The starting design was a 64-residue minibinder, modelled against a DUF6978 family protein from Lactobacillus, or possibly one domain of it.

Target sequence: MYNLDNLTDSEVKLLISESKHALKDLAFNITLGKFKLDKKLISNNNNIEYRFCAYRGSWAPKYSIHIRFEENNLHLVRLCINGLKHHNHDKTIVSGNHIHIYTTSSGSYEEYAYELSNFPFDKNKDLGAALDDFMCYTHIK

Starting binder: DEEFIYEDFLEEYYKSKGAESADVRLLRDGNYKVEYEKNGKYYKIILTKKQIEDLMEKYKKELQ

Modelled complex:
């Protein structure tokens, strides 16, 4: 049983790698311009529920994709492309192309951001291709 | 659906006020964090649902 308000980094890695499925087939028609996705996921291994979301708004080609816990709205993973630079609590700064991962290692929940270089994401991909990569990374099917 | 409405509005609003980029995030307590860059400077503000709704009303009137 996980405490979703205080996950260890090891637990976070396990939850990212764990298979998750939507209640209904994930079929989405990615339109030009503004786009939003919001689907419920359920872990195949436990009772954990997620919201799987994607958003592209007024700042093309800016977009984001995330999963968050239904229970507490804390983000497990969030990919940000062509967005703002992010300032982590430890004062590191990452570019507008980064991935946030849940951590409590600094003492409280933080969406700690990393540059994409060590992750299977490509800042040059459009939202549709990035959704495929994100689903692969988080094991959504 | 309500969260996407607020996020979409806030991005549009700050773009209309000269922001070069903006990011909006729903916080655990139900408030929204807006981060934006304008003229090379970084800004952060926390808004309640009510503050956003008030801002939406004001912006709607500005466009008329």
């Amino acid at each position: 049983m996980y405490n979703l308000d205080n996950l260890t980094d090891s637990e976070v890695k396990l939850l990212i790698s764990e298979s998750k499925h939507a209640l209904k087939d994930l079929a989405f028609n990615i339109t030009l311009g503004k786009f939003k996705l919001d689907k419920k996921l359920i872990s195949n291994n436990n009772n954990i529920e997620y919201r799987f979301c994607a958003y592209r708004g007024s700042w093309a080609p800016k977009y984001s994709i995330h999963i968050r816990f239904e229970e507490n709205n804390l983000h497990l993973v969030r990919l940000c492309i062509n967005g703002l630079k992010h300032h982590n609590h430890d004062k590191t700064i990452v570019s507008g192309n980064h991935i946030h991962i849940y951590t409590t290692s600094s003492g409280s929940y933080e969406e700690y951001a990393y540059e994409l270089s060590n992750f299977p994401f490509d800042k040059n991909k459009d939202l549709g291709a990035a959704l495929d990569d994100f689903m692969c990374y988080t094991h959504i099917k | 659906d309500e969260e996407f409405i607020y996020e979409d509005f806030l991005e549009e609003y700050y773009k209309s006020k000269g922001a070069e980029s903006a990011d909006v995030r729903l916080l655990r307590d139900g408030n929204y964090k807006v981060e934006y860059e304008k003229n090379g400077k970084y800004y952060k503000i926390i808004l309640t649902k009510k503050q956003i709704e008030d801002l939406m009303e004001k912006y709607k009137k500005e466009l008329q």

The binder leaned on the target mainly with its first helix and first strand. From the helix, F4 lay against target K36, D38, C53 and Y55, while E11 touched target Y55 and W59 and formed a salt bridge with K62. The strand ran past target W59, L84 and H75, and binder R28, in the following loop, paired with target D5. All structures and binding effects here came from computation, with no measurements behind them.

## Step 1: F4I/E11W

F4I/E11W was predicted to destabilize the complex. The pair removed an aromatic ring and a salt-bridging carboxylate from the binder's first helix, both beside target Y55. The variant could not be placed reliably, so its new contacts were unknown.

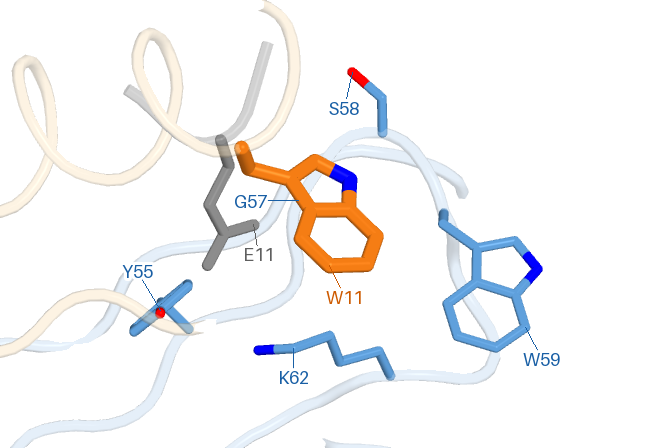
E11W near target Y55, W59 and K62, with the old side chain gray, the new one orange and target residues blue. In every panel, a dashed line is a polar contact in that particular model; the text counts only contacts that most of the models share.

## Step 2: A22V/Y59F

The prediction for A22V/Y59F was a less stable complex. Binder A22, on the first strand, had touched target W59, whereas binder Y59, on the second helix, had no lasting contact. The binding mode became uncertain, leaving the cause open.

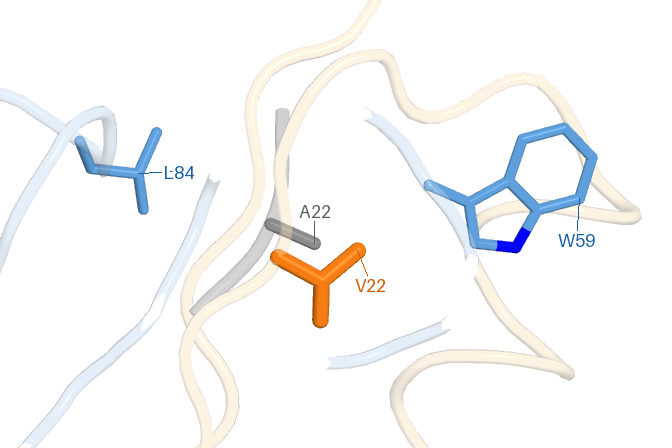
A22V beside target W59 and L84.

## Step 3: E7M

E7M was predicted to stabilize the complex greatly and became the reference, the design to beat. The glutamate on the binder's first helix had only grazed target Y55, but methionine packed against it. A flexible, nonpolar chain probably suited that ring better, enough to outweigh lost salt bridges from binder D8 and E12 to target K34.

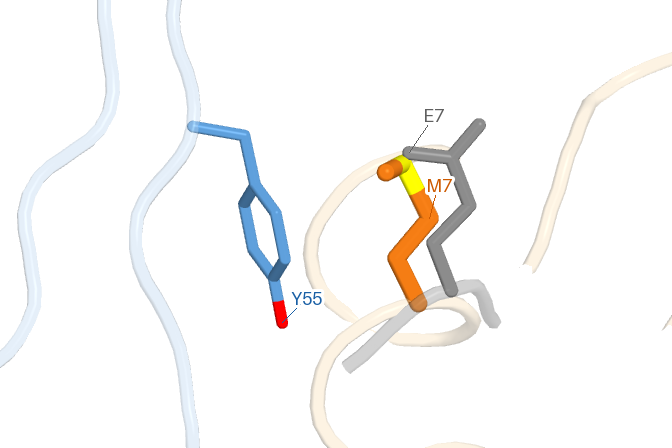
E7M next to target Y55.

## Step 4: F4H/M7F

With F4H/M7F came a large predicted destabilization. Binder F7 still lay on target Y55, but H4 kept only K36 and Y55, losing L37 and D38. The smaller, more polar ring may have covered this patch poorly, though the effect of F7 could not be separated.

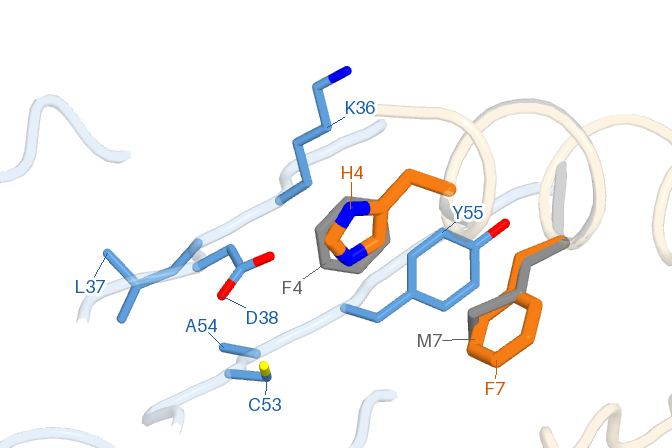
F4H and M7F near target K36, L37, D38 and Y55.

## Step 5: A19E/D23A/Y42I

A19E/D23A/Y42I was predicted to destabilize the complex severely. In the reference, binder A19 touched target W59, D23 brushed K62 and L84, and Y42 rested on L84. No dependable pose emerged to show which change mattered.

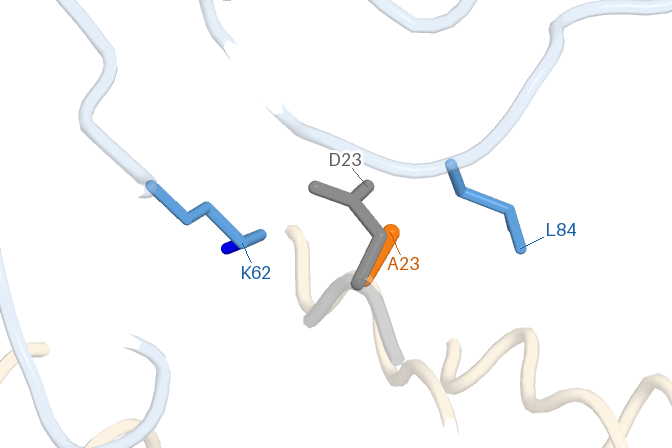
D23A near target K62 and L84, with the variant overlaid on the earlier pose.

## Step 6: L26I/G30D

Together, L26I/G30D stabilized the modelled complex, and both were carried forward. On the binder's first strand, I26 packed against target R68, which leucine had hardly reached. D30 added a hydrogen bond to target N73 where glycine had offered no side chain. Salt bridges also appeared from binder E3 to target R51 and from binder D23 to target R78.

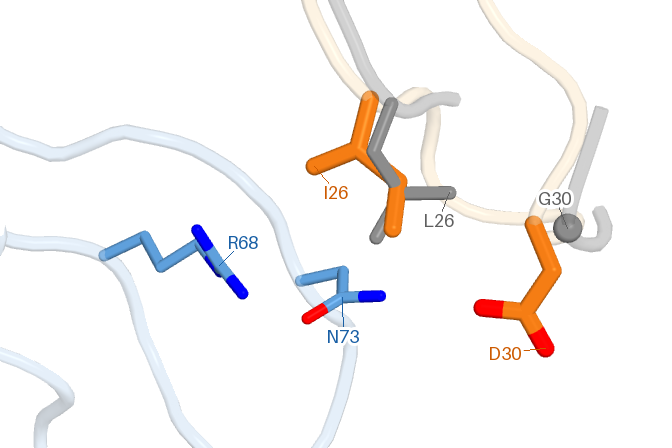
L26I and G30D with target R68 and N73.

## Step 7: M7E/I26L

M7E/I26L was predicted to be strongly destabilizing. These two reversions gave up the binder's packing on target Y55 from position 7 and on R68 from position 26, consistent with the gains in steps 3 and 6.

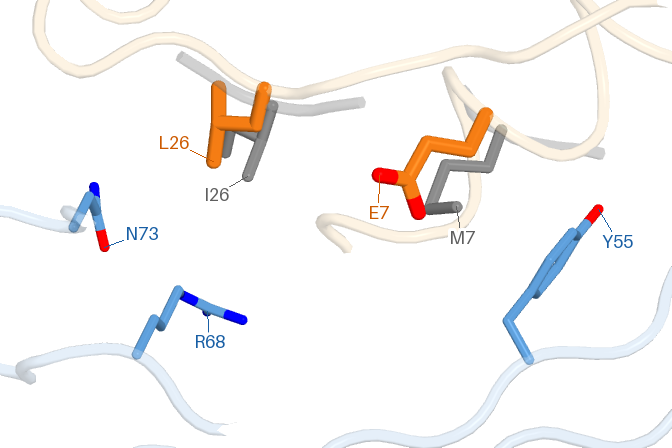
M7E and I26L near target Y55, R68 and N73.

## Step 8: D1S/I26Y/N31D

D1S/I26Y/N31D gave a predicted stabilization and became the reference. Serine removed a negative charge at the binder's N-terminus near target D38, plausibly easing repulsion. Binder Y26 reached both target R68 and N73, although D30 lost its hydrogen bond to N73. Position 31 made no persistent contact either way.

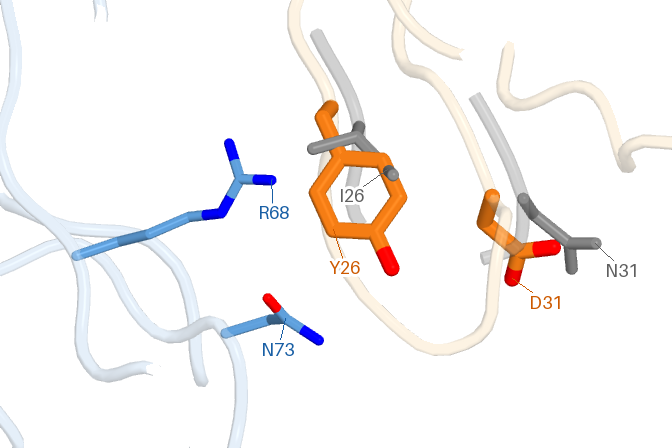
I26Y and N31D, shown with target R68 and N73.

## Step 9: A22F/Y26I/M56R

A22F/Y26I/M56R was predicted to stabilize the complex, and all three were kept. Binder F22 offered target W59 a ring in place of a methyl group, I26 still packed on target R68, and R56 stayed clear of the interface. Binder D30 regained target N73, and V24 formed a backbone hydrogen bond with target R78.

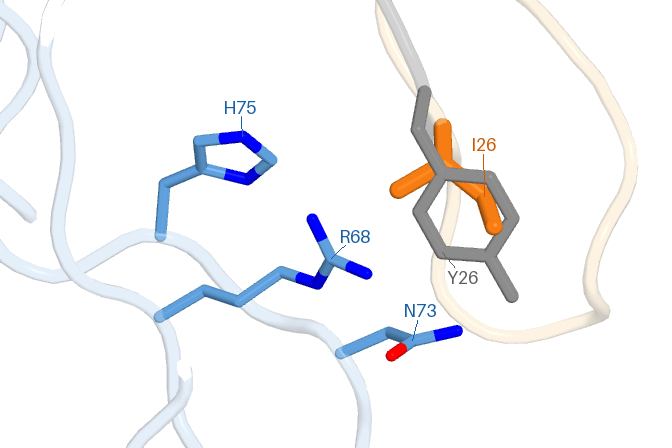
Y26I beside target R68, N73 and H75.

## Step 10: K15R

K15R left predicted stability essentially unchanged, so the reference stood. Both residues on the binder's first helix hydrogen-bonded to the backbone of target S58 and lay against W59, suggesting that either long, basic side chain could serve.

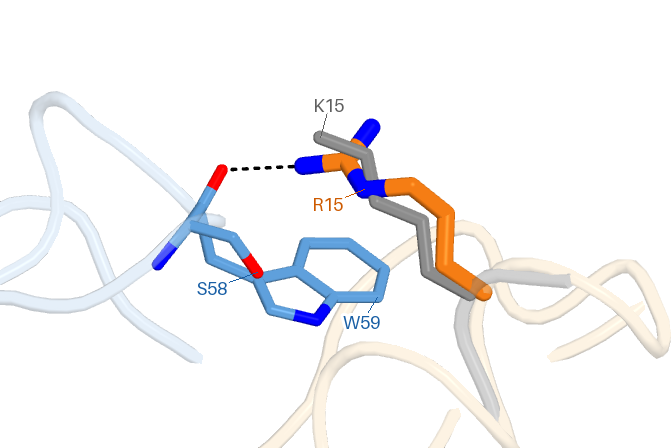
K15R at target S58 and W59.

## Step 11: F22A

On its own, F22A was predicted to destabilize the complex. Binder A22 still touched target W59 and made a backbone hydrogen bond to K62, but the bond from binder V24 to target R78 disappeared. This isolated the phenylalanine's benefit, which probably came from covering more of the tryptophan and helping to seat the strand.

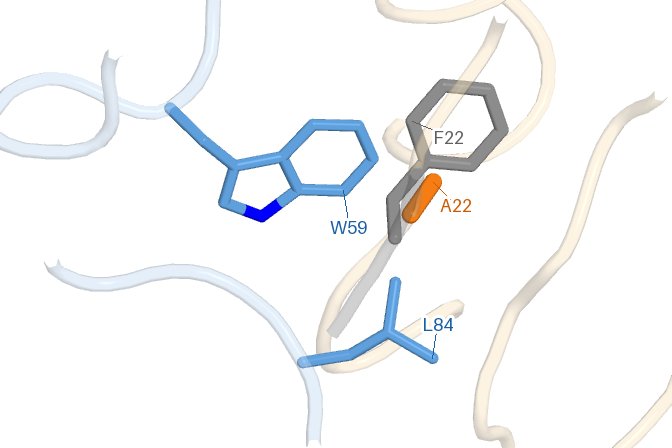
F22A near target W59 and L84.

## Step 12: E11K

A large destabilization was predicted for E11K. Binder E11 had hydrogen-bonded to target Y55, S58 and W59 and paired with K62, whereas lysine kept only packing on W59. Binder M7 also lost hold of target Y55. The site apparently needed a negatively charged hydrogen-bond acceptor, and lysine supplied the opposite.

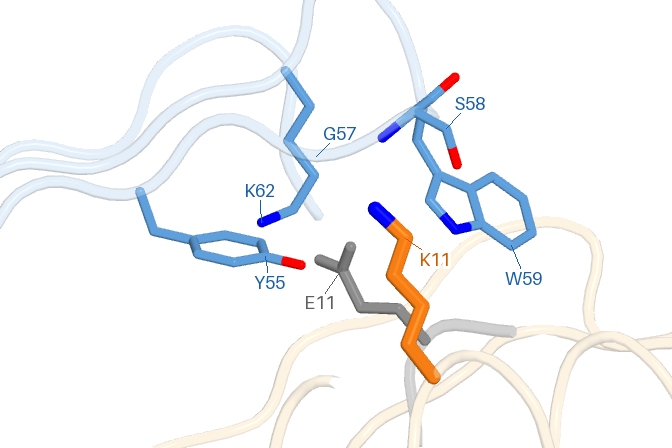
E11K among target Y55, S58, W59 and K62.

## Step 13: K15M/E20Y

K15M/E20Y destabilized the complex in the prediction. Binder M15 kept its packing on target W59 but had no donor for the S58 backbone, and E11 lost contacts with target Y55. Binder position 20 only skimmed W59 before and after, making K15M the likelier cause.

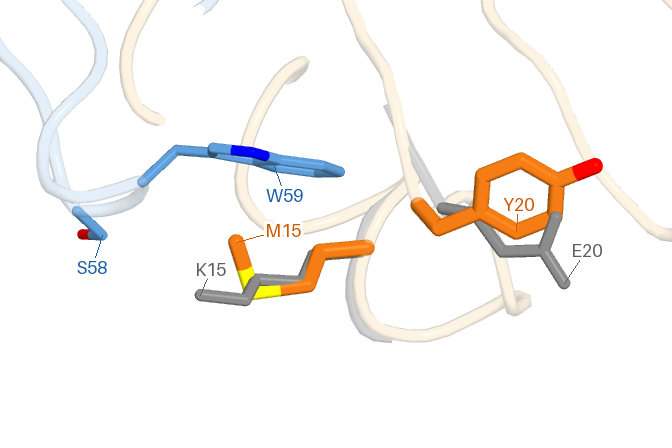
K15M and E20Y near target S58 and W59.

## Step 14: F4Y/E11V/E20F

F4Y/E11V/E20F was predicted to destabilize the complex substantially. Binder Y4 retained only target K36 of phenylalanine's four partners, V11 lost the glutamate's polar network, and F20 found no lasting partner. Either helix mutation could have accounted for much of the loss.

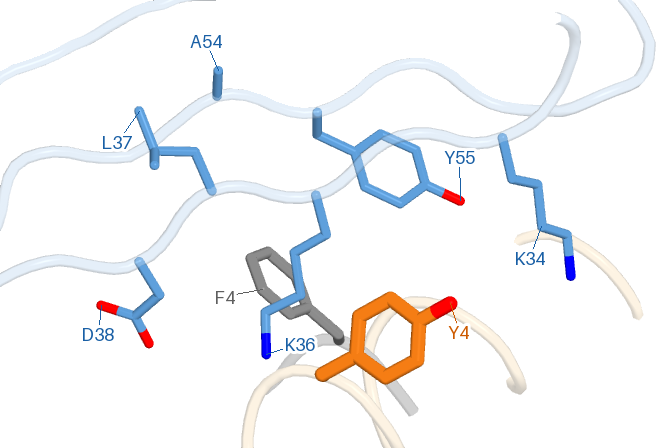
F4Y near target K36, L37, D38 and Y55.

## Step 15: D8F/I26W/D30S

For D8F/I26W/D30S, the predicted destabilization was large. Binder F8 packed on target K34, Y55 and G57 but gave up aspartate's salt bridge to K36 and side-chain hydrogen bond to Y55. Binder W26 touched target R68 and N73, while S30 lost the N73 hydrogen bond. The extra packing seemingly could not replace those polar contacts.

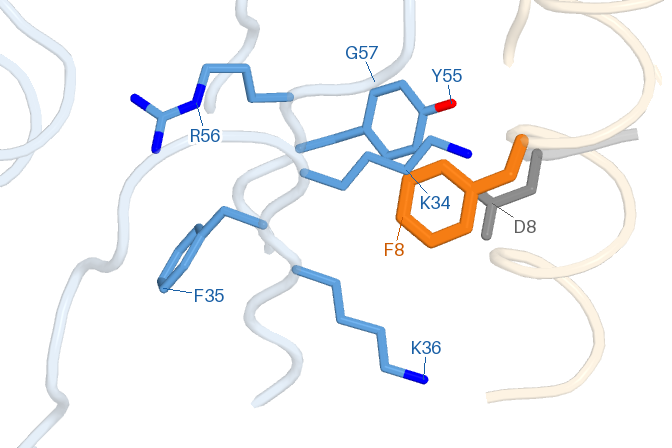
D8F beside target K34, K36, Y55 and G57.

## Step 16: E3F

E3F was predicted to be about neutral and was not adopted. Binder E3 had formed salt bridges with target R51 and R68, while phenylalanine only brushed C53, H66 and R68. The contacts did not explain why the loss cost so little.

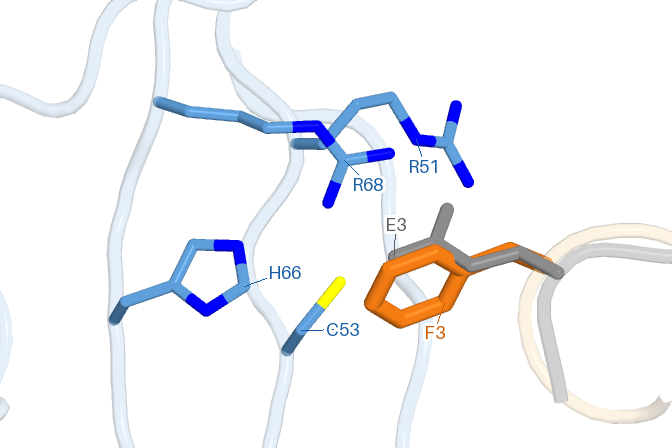
E3F near target R51, C53, H66 and R68.

## Step 17: K15H/R28N/E37L

K15H/R28N/E37L sharply destabilized the modelled complex. Binder H15 hydrogen-bonded to target W59 instead of S58. In the binder's loop, N28 lost the salt bridge to target D5 and the packing on L74, and on its second strand, L37 lost the salt bridge to target K85. Removing two charge pairs probably hurt, though neither was tested alone.

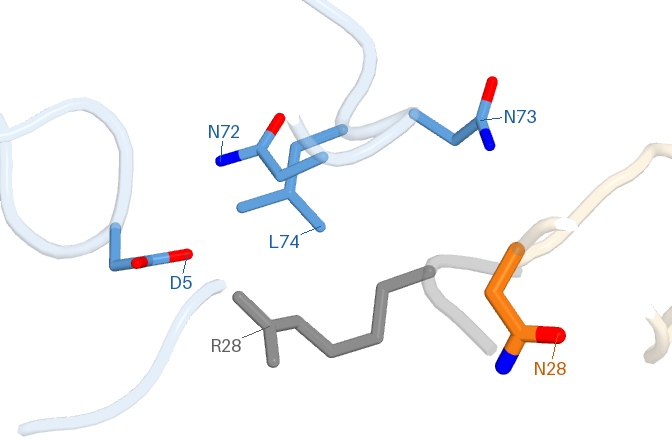
R28N near target D5, N73 and L74.

## Step 18: D8G/A19I/D30Y

D8G/A19I/D30Y was predicted to destabilize the complex. Binder G8 kept only the backbone hydrogen bond to target Y55, and glycine may also have loosened the helix. Binder I19 still touched target W59, while Y30 traded a hydrogen bond to target N73 for packing. As in step 15, both aspartates went together, so their contributions remained entangled.

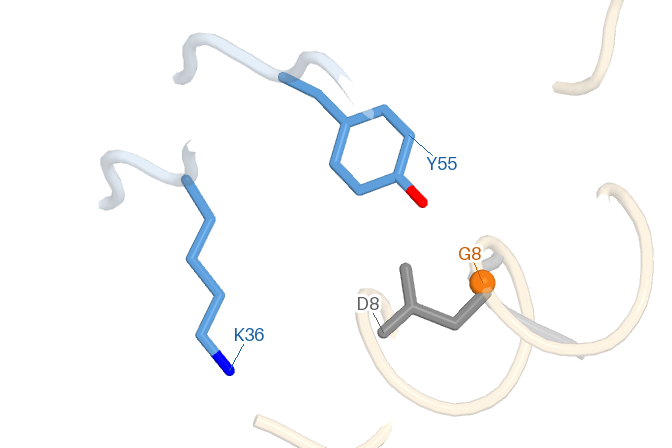
D8G next to target K36 and Y55.

## What the target wants

The best design was the one from step 9, carrying D1S/E7M/A22F/L26I/G30D/N31D/M56R. It was predicted to form a much more stable complex than the start, with a confidently modelled interface.

Final binder: SEEFIYMDFLEEYYKSKGAESFDVRILRDDDYKVEYEKNGKYYKIILTKKQIEDLREKYKKELQ

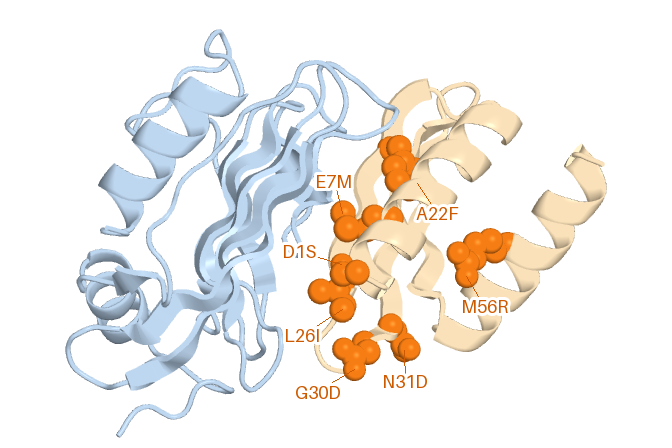
The final complex, with the target pale blue, the binder pale orange and side chains that differ from the start as orange spheres.

The predictions favored nonpolar cover for the target's aromatic residues, with binder M7 on Y55 and binder F22 on W59, plus an acidic binder E11 linking target Y55, S58, W59 and K62. Single mutations supported all three choices. Binder position 15 accepted lysine or arginine against target S58 and W59, and position 3 tolerated losing its charge.

With less certainty, since the mutations came in groups, they favored phenylalanine at binder position 4, isoleucine or tyrosine at 26 against target R68, and no acid at position 1. They also favored keeping binder D8, D30, R28 and E37 for target K36, N73, D5 and K85, respectively. The clearest things to avoid were a positive charge at binder position 11, a return to glutamate at 7 and shrinking 22 to alanine.